Mutating an antibody Fv against a mycobacterial DNA-binding protein

The target is a DNA-binding protein from Mycobacteriaceae: MNTSPPETAGPKEVAAVLHTTEQGLAQMRYRGMGPKFIKVNRKVLYRWSDVNAYLDANTVQRTDGPRGIA

The starting Fv, with heavy (HC) and light (LC) chains each numbered sequentially, is: VH: QVQLQQWGAGLLKPSETLSLTCAVYGGSLRGYNWSWIRQPPGKGLEWIGEINHSGITLYNPSLKSRVTISVDTSKNQFSLKLSSVTAADTAVYYCARLALLSGMLTLDNWGQGTLVTVSS VL: DVVMTQSPLSLPVTPGEPASISCRSSQSLVDSDGKTYVDWYLQKPGQSPQLLIYLTSKRASGVPDRFSGSGSGTDFTLKISRVEAEDVGVYYCMQVGGTSVTFGQGTKVEIK

Computed backbone of the complex, before any changes:
Amino acid sequence: MNTSPPETAGPKEVAAVLHTTEQGLAQMRYRGMGPKFIKVNRKVLYRWSDVNAYLDANTVQRTDGPRGIA
Amino acid sequence: QVQLQQWGAGLLKPSETLSLTCAVYGGSLRGYNWSWIRQPPGKGLEWIGEINHSGITLYNPSLKSRVTISVDTSKNQFSLKLSSVTAADTAVYYCARLALLSGMLTLDNWGQGTLVTVSS
Amino acid sequence: DVVMTQSPLSLPVTPGEPASISCRSSQSLVDSDGKTYVDWYLQKPGQSPQLLIYLTSKRASGVPDRFSGSGSGTDFTLKISRVEAEDVGVYYCMQVGGTSVTFGQGTKVEIK
């Protein structure tokens, strides 16, 4: 039995976690930026695993060093 | 700090293909979109299109039939091709980075510009 | 598509005086918090455009506090409280929205 949080979330929840707006998140989707997402009919969902993968890909060790993978 | 350096042929004949390259120093292509913008002499800025590190593109509808933007992740570069040029394509061409700043997308870093002249 | 319209297109200024540039979008890009955002760029003579203001009102790094941005809905304003000679150039508003990135026509600021 798995009582963990839902596997997916809507744009409102994801925008809050990423400290962005729903408009900013929507523009990222349209432009191929940000976390991967799922389209179901006219609705958008995110897997939390994809949101976390996005955060991992943008993690840096040095403030003034190269961005992305060190 | 990231720097964008661009190059390519500055003089073309009509019907040729414009080809420009932008190299990214001091940072990775990942996490950003990479844009081309142009400015005809004495006129304003026109966005041409953009690409991410995975090769996903978005083009200005008015130009998309002639535009190809490509990325070469091994060289940390992206490029612009504009086919079938005419004198109307004479402009300074800029590469720029589209970045998420405080929750919205912004063109926060620009290349030095390349004047491309299409002879009449 | 969003159309960004700037006014005035030419703005002769006297150093030390304030200046104001208007930008109007053809439609509002309101997010869930009821806010709309634009960026402002300055292109000094012979240079590439440089980010000046983002998120409507936030100054980019190194931008003096005499520059301020404001606005909401479809109407946005860039103000320079005391114009200096180094502020000459063309100012562009910009919005990321719809299917593209859209700039205003530019406002040329020059010393009269």
């Amino acid at each position: 039995m798995n009582t963990s949080p839902p596997e997916t979330a809507g744009p409102k929840e994801v925008a809050a976690v990423l400290h962005t707006t729903e408009q900013g998140l929507a523009q990222m989707r349209y432009r191929g930026m940000g976390p991967k997402f799922i389209k179901v009919n006219r609705k958008v969902l995110y897997r939390w695993s994809d949101v976390n993968a996005y955060l991992d890909a943008n993690t840096v060790q040095r403030t003034d060093g190269p961005r992305g993978i060190a | 700090q990231v720097q964008l350096q661009q190059w390519g042929a500055g003089l073309l004949k009509p019907s040729e293909t414009l080809s420009l390259t932008c190299a990214v120093y001091g940072g990775s292509l990942r996490g950003y979109n990479w844009s081309w913008i142009r400015q005809p002499p004495g006129k304003g800025l026109e966005w041409i299109g953009e690409i991410n590190h995975s090769g996903i593109t978005l083009y200005n509808p008015s130009l998309k039939s002639r535009v190809t933007i490509s990325v070469d992740t091994s060289k940390n570069q992206f490029s612009l091709k504009l086919s079938s040029v005419t004198a109307a394509d004479t402009a300074v061409y800029y590469c720029a980075r589209l970045a998420l700043l405080s929750g919205m997308l912004t063109l926060d870093n620009w290349g030095q510009g390349t004047l491309v002249t299409v002879s009449s | 598509d969003v159309v960004m319209t700037q006014s005035p297109l030419s703005l002769p200024v006297t150093p030390g005086e304030p200046a104001s540039i208007s930008c109007r979008s053809s439609q509002s890009l309101v997010d869930s918090d009821g806010k709309t955002y634009v960026d402002w760029y300055l292109q000094k003579p012979g240079q590439s455009p440089q980010l000046l203001i983002y998120l409507t009102s936030k100054r980019a790094s190194g931008v003096p506090d005499r520059f301020s941005g404001s606005g909401s809905g479809t109407d946005f304003t860039l103000k320079i409280s005391r114009v200096e000679a180094e502020d000459v150039g063309v100012y562009y508003c910009m919005q990321v929205g719809g299917t593209s990135v859209t700039f205003g026509q530019g406002t040329k600021v020059e010393i009269k």

All structures and binding changes described here are computational predictions rather than experimental observations.

The first trial pairs HC N33V in CDR-H1 with LC G98L in CDR-L3. The starting Fv has no reliable placement on the target, so neither original residue has assignable contacts. Predicted affinity rises sharply, and this becomes the working design. HC Val33 rests against target Arg31 and Met33, while LC Leu98 meets target Ala26 and Tyr30 and makes a backbone hydrogen bond to Arg31. The added nonpolar surface probably helps seat the Fv, though neither mutation can be credited alone.

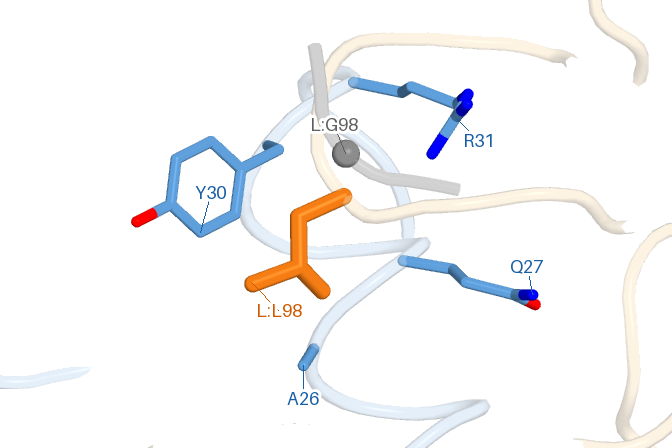
LC G98L near target Ala26, Gln27, Tyr30 and Arg31, with the old residue gray, the new one orange and the target's residues blue. Dashes in these pictures mark polar contacts in a single prediction; the text counts only contacts that most of the models share.

Next come HC I56R, at a CDR-H2 residue that grazes target Arg31 and Gly32, and LC L98Y, replacing the leucine beside target Ala26 and Tyr30. Predicted affinity falls steeply, and both are dropped. The complex is no longer well defined. The new arginine may be repelled by target Arg31, or tyrosine may be too bulky for the leucine's place.

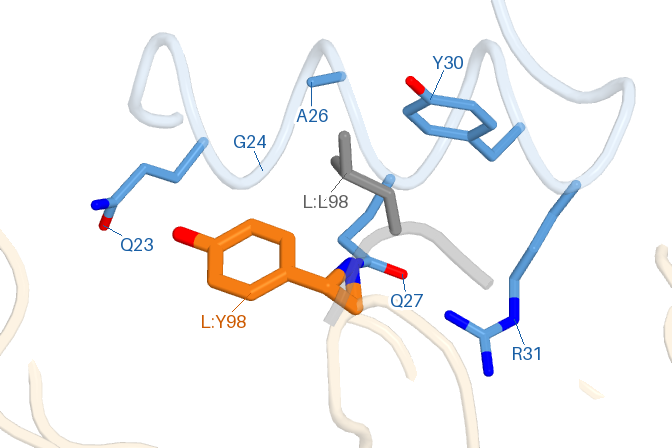
LC L98Y with target Ala26, Gln27, Tyr30 and Arg31.

HC R30D reverses a CDR-H1 charge at the fringe of target Arg67, while HC M104L changes a CDR-H3 residue lying against target Gln23 and Gln27. The pair is predicted to boost binding and joins the working design. HC Leu104 keeps only the Gln23 contact, but LC Leu98 picks up target Gln27, and the HC Gly103 backbone gains a hydrogen bond to target Thr21. HC Asp30 only brushes target Arg67, yet exchanging repulsion for attraction could help even at a distance.

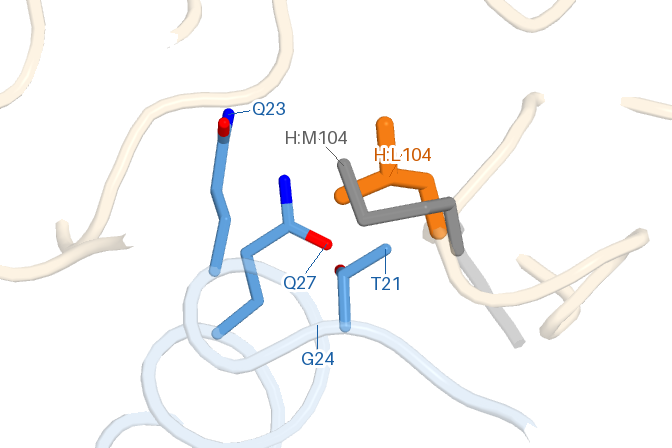
HC M104L among target Thr21, Gln23, Gly24 and Gln27.

The fourth trial combines HC G31D, where glycine skims target Met33 and Arg67, with LC D31S, at a CDR-L1 aspartate with no persistent target contact. Predicted affinity falls a long way, and neither is kept. With no dependable binding mode to inspect, the contacts cannot say which mutation is responsible.

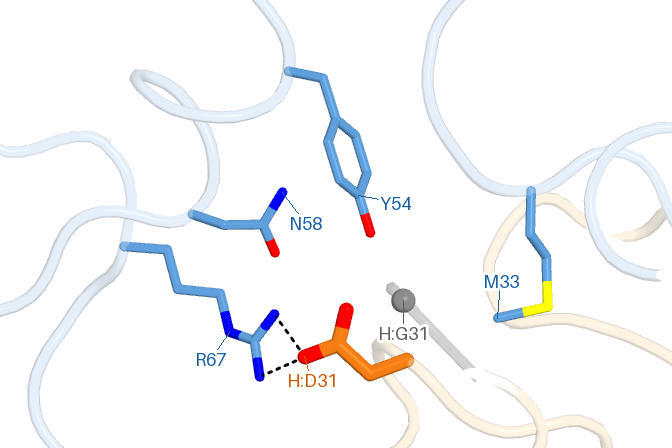
HC G31D beside target Met33, Tyr54, Asn58 and Arg67.

Within CDR-L3, LC T99H replaces a threonine set against target Tyr30, and LC V101I enlarges a valine just within reach of target Arg31. Together they are predicted to diminish binding, so the working design stands. Both new residues keep the old contacts, which leaves the loss unexplained.

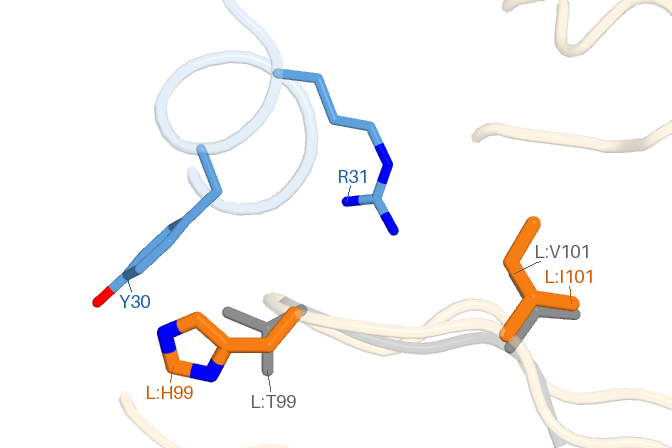
LC T99H and LC V101I with target Tyr30 and Arg31.

LC V101I, at the edge of target Arg31, is tried again with LC Y37D, which removes a CDR-L1 ring from target Gln23. Predicted affinity falls, and the pair is set aside. LC Asp37 makes no lasting contact. HC Leu98, Gly103 and Leu104 lose target Arg31, Thr21 and Gln23 respectively, although LC Asp31 gains target Thr21 and HC Leu100 gains target Met33. The tyrosine may help hold CDR-H3 in register, but the isoleucine, present in both this trial and the previous one, could also be costly.

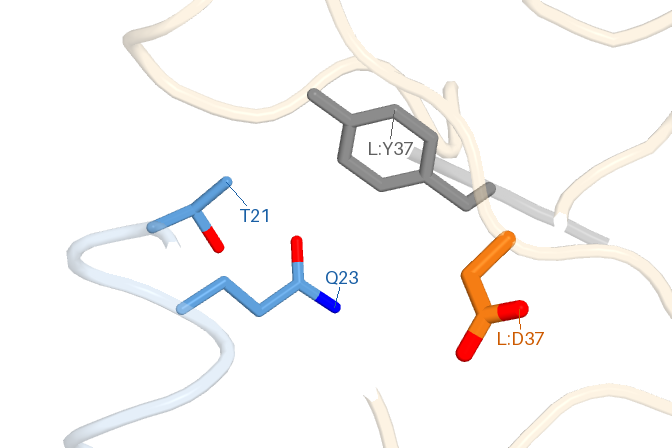
LC Y37D near target Thr21 and Gln23.

HC L100I alters the CDR-H3 leucine touching target Met28, and LC V96W replaces a valine that contacts target Gln27 and hydrogen-bonds to it through the backbone. The result is a large fall in predicted affinity, and neither is retained. HC Ile100 reaches target Gln27 and Met33 as well, whereas LC Trp96 keeps only the hydrogen bond. New contacts appear elsewhere, but HC Gly103 loses its bonds to target Thr20 and Thr21, and HC Leu104 leaves target Gln23. The indole's bulk or the altered branching plausibly displaces CDR-H3.

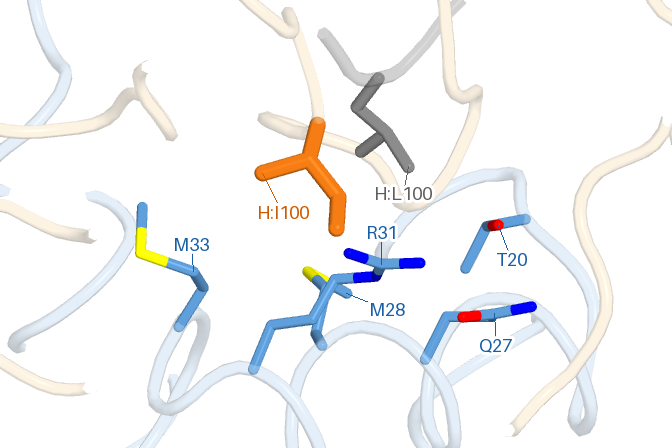
HC L100I among target Thr20, Gln27, Met28, Arg31 and Met33.

The eighth trial makes HC I56P, on the margin of target Arg31 and Gly32, and LC L29F, at a leucine against target Gln23. Predicted affinity is essentially unchanged, and the working design stays. HC Pro56 settles against target Arg31, and LC Phe29 retains target Gln23. However, HC Asn52 loses its hydrogen bond to the target Gly32 backbone, HC Leu98 leaves target Arg31, and LC Leu98 leaves target Gln27. Gains and losses may cancel.

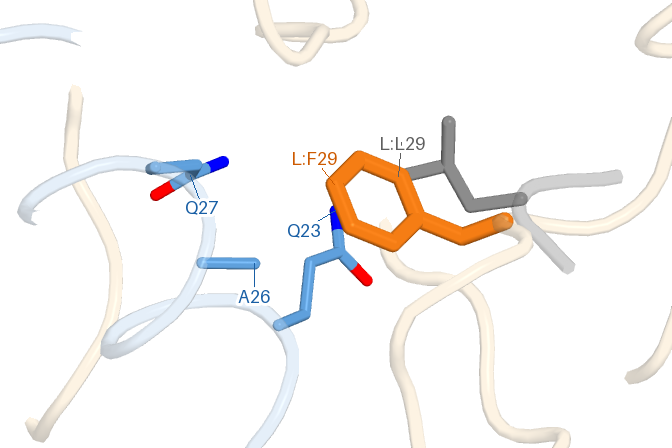
LC L29F beside target Gln23, Ala26 and Gln27.

HC G31T adds a branched side chain near target Met33 and Arg67, while LC T99P replaces the threonine on target Tyr30. This combination is predicted to diminish binding greatly and is discarded. The Fv has no convincing placement. Both mutations restrict backbone freedom, so either could distort its loop.

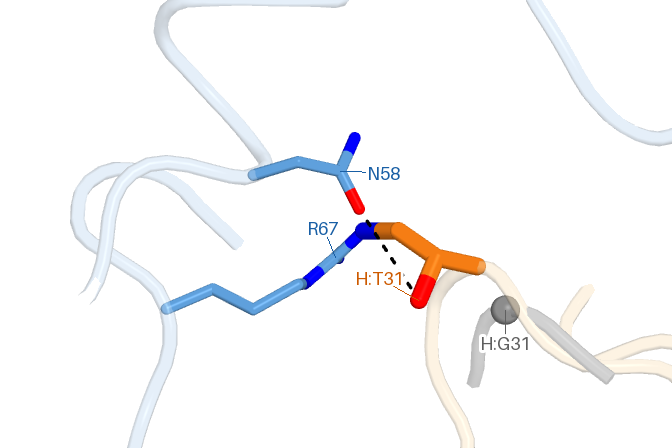
HC G31T with target Asn58 and Arg67.

HC G103F changes the glycine whose backbone bonds to target Thr20 and Thr21, and LC S32N changes a serine in glancing contact with target Glu22. Predicted affinity falls, so neither carries forward. HC Phe103 lies against both threonines and LC Asn32 against the glutamate, but the hydrogen bond to target Thr21 disappears and LC Leu29 leaves target Gln23. The added surface apparently fails to compensate.

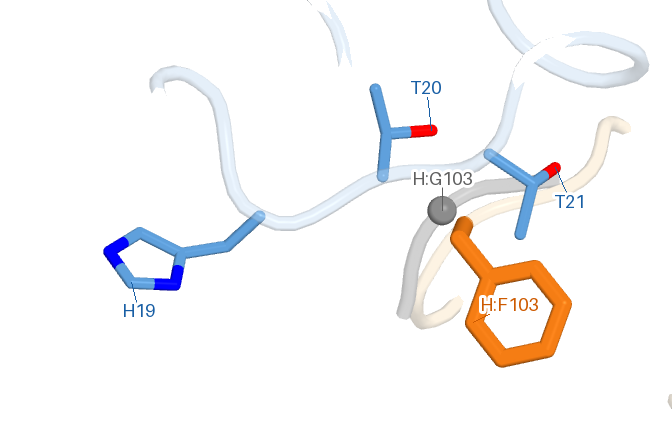
HC G103F near target His19, Thr20 and Thr21.

In the eleventh trial, HC G31P replaces the glycine bordering target Met33 and Arg67, and HC E50V removes a CDR-H2 glutamate that lies along target Arg31 and forms a salt bridge with it. Predicted affinity falls sharply, and both are rejected. No trustworthy complex emerges. Leaving the arginine without its countercharge is a likely cost, though proline may also strain CDR-H1.

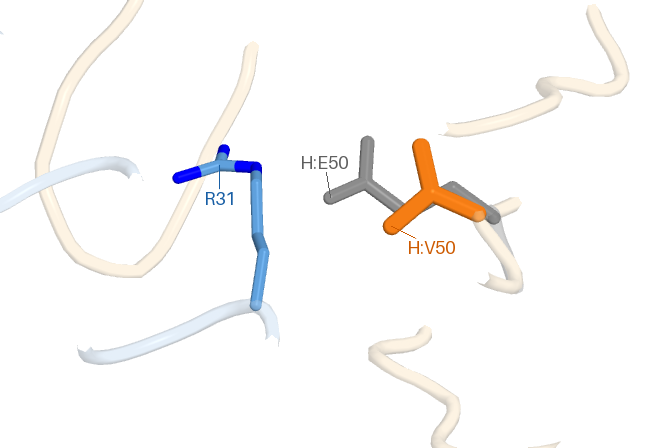
HC E50V, laid onto the earlier design's pose, with target Arg31.

HC Y32L removes a tyrosine that leans on and hydrogen-bonds to target Arg67, while LC V96T puts a similarly shaped polar residue in place of the valine on target Gln27. The mutations are predicted to diminish binding and are not kept. LC Thr96 preserves the valine's contacts, but HC Leu32 merely grazes target Met33, and HC Asn52 loses its bond to target Gly32. This suggests, without proving, that the tyrosine is the greater loss.

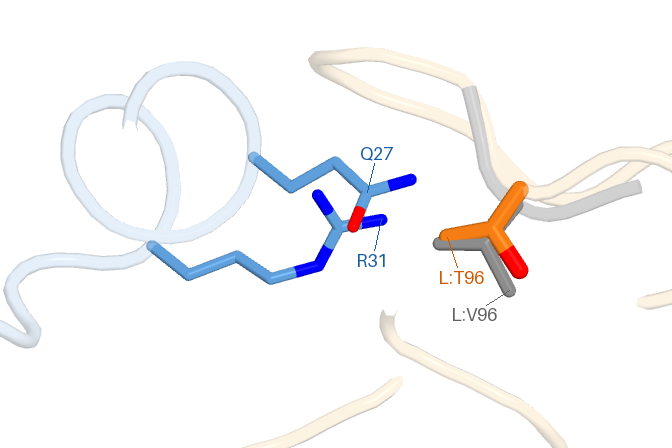
LC V96T beside target Gln27 and Arg31.

HC G31D returns, at the glycine skimming target Met33 and Arg67, now with HC V33A, which trims the valine against target Arg31 and Met33. Predicted affinity rises, and both enter the working design. HC Asp31 sits against target Tyr54 and hydrogen-bonds to it and to the target Gly34 backbone, while HC Ala33 touches the valine's partners only lightly. The same aspartate was part of a large predicted loss in the fourth trial, so context matters. Alanine may give CDR-H1 room to settle, or LC D31S may have caused that earlier loss.

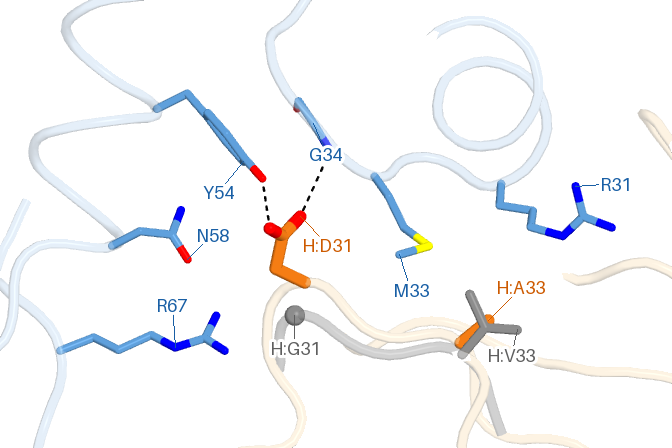
HC G31D and HC V33A with target Arg31, Met33, Gly34, Tyr54 and Arg67.

HC L98F enlarges a CDR-H3 leucine flanking target Arg31, and LC L29I shifts the branch point of the leucine on target Gln23. A steep fall in predicted affinity follows, leaving the working design as it is. The binding mode becomes uncertain. Since LC position 29 accepted phenylalanine in another pairing, crowding around target Arg31 is a reasonable suspect, though isoleucine could also fit poorly.

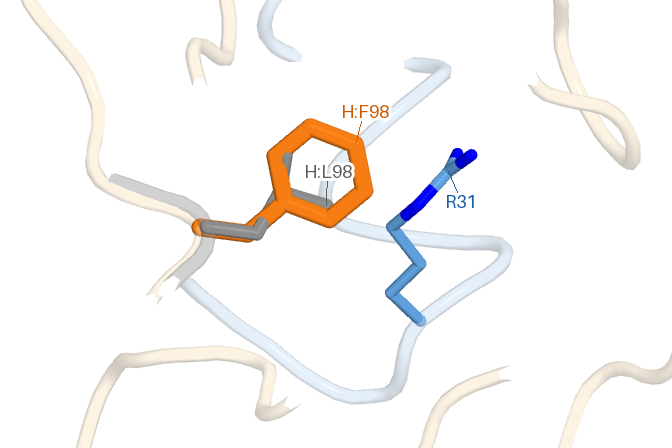
HC L98F next to target Arg31.

HC D31N neutralizes the aspartate bonded to target Gly34 and Tyr54. With it, HC L105V shortens a CDR-H3 leucine that contacts target Gln27, Arg31 and Met33 and makes a backbone hydrogen bond to that glutamine. The pair is predicted to diminish binding severely and is dropped. HC Asn31 touches target Tyr54 and Asn58 without the former hydrogen bonds, HC Val105 loses target Arg31, and LC Val96 loosens against target Gln27. HC Arg97 also comes close to the like-charged target Arg67. Lost bonds, looser packing and repulsion may all contribute.

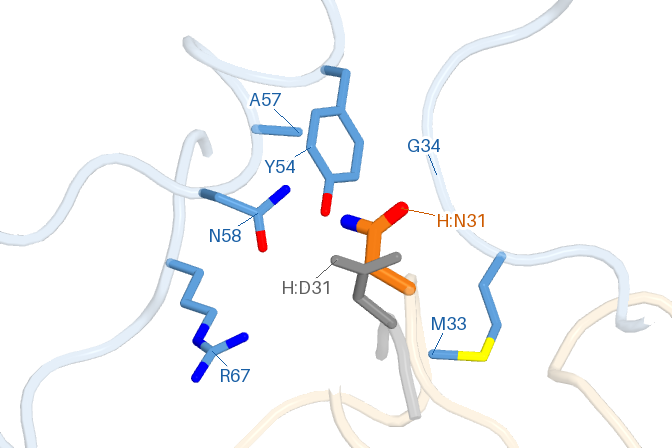
HC D31N among target Met33, Gly34, Tyr54, Asn58 and Arg67.

The best design overall comes from the thirteenth trial and carries HC R30D, G31D, N33A and M104L with LC G98L. Its predicted affinity is far above that of the start, and its interface is modelled with moderate confidence.

Its sequence is: VH: QVQLQQWGAGLLKPSETLSLTCAVYGGSLDDYAWSWIRQPPGKGLEWIGEINHSGITLYNPSLKSRVTISVDTSKNQFSLKLSSVTAADTAVYYCARLALLSGLLTLDNWGQGTLVTVSS VL: DVVMTQSPLSLPVTPGEPASISCRSSQSLVDSDGKTYVDWYLQKPGQSPQLLIYLTSKRASGVPDRFSGSGSGTDFTLKISRVEAEDVGVYYCMQVGLTSVTFGQGTKVEIK

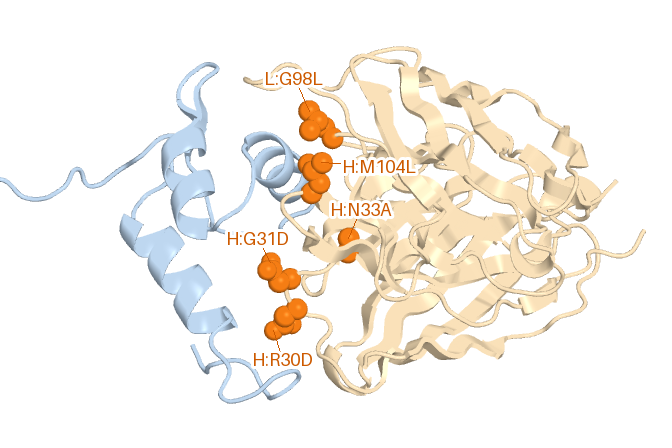
The whole final complex, target pale blue and binder pale orange, with side chains that differ from the start as orange spheres.

The predictions favor a binder that surrounds target Arg31, with an acid at HC 50, leucines at HC 58, 98 and 105, and hydrogen bonds from the CDR-L3 backbone. Along the same target helix, from Gln23 to Tyr30, they favor moderate aliphatic side chains at LC 96 and 98 and HC 100 and 104, together with LC Tyr37 and Thr99. Glycine suits HC 103, where the backbone meets target Thr20 and Thr21. In CDR-H1, the preferred combination is HC Asp30 and Tyr32 toward target Arg67, HC Asp31 toward target Gly34 and Tyr54, and a small residue at HC 33.

The predictions argue against aromatic bulk at HC 98 or 103 and LC 96 or 98, added positive charge near the target's arginines, and removal of the acids at HC 31 and 50. Because every trial changes two residues, each of these preferences is an inference from paired mutations.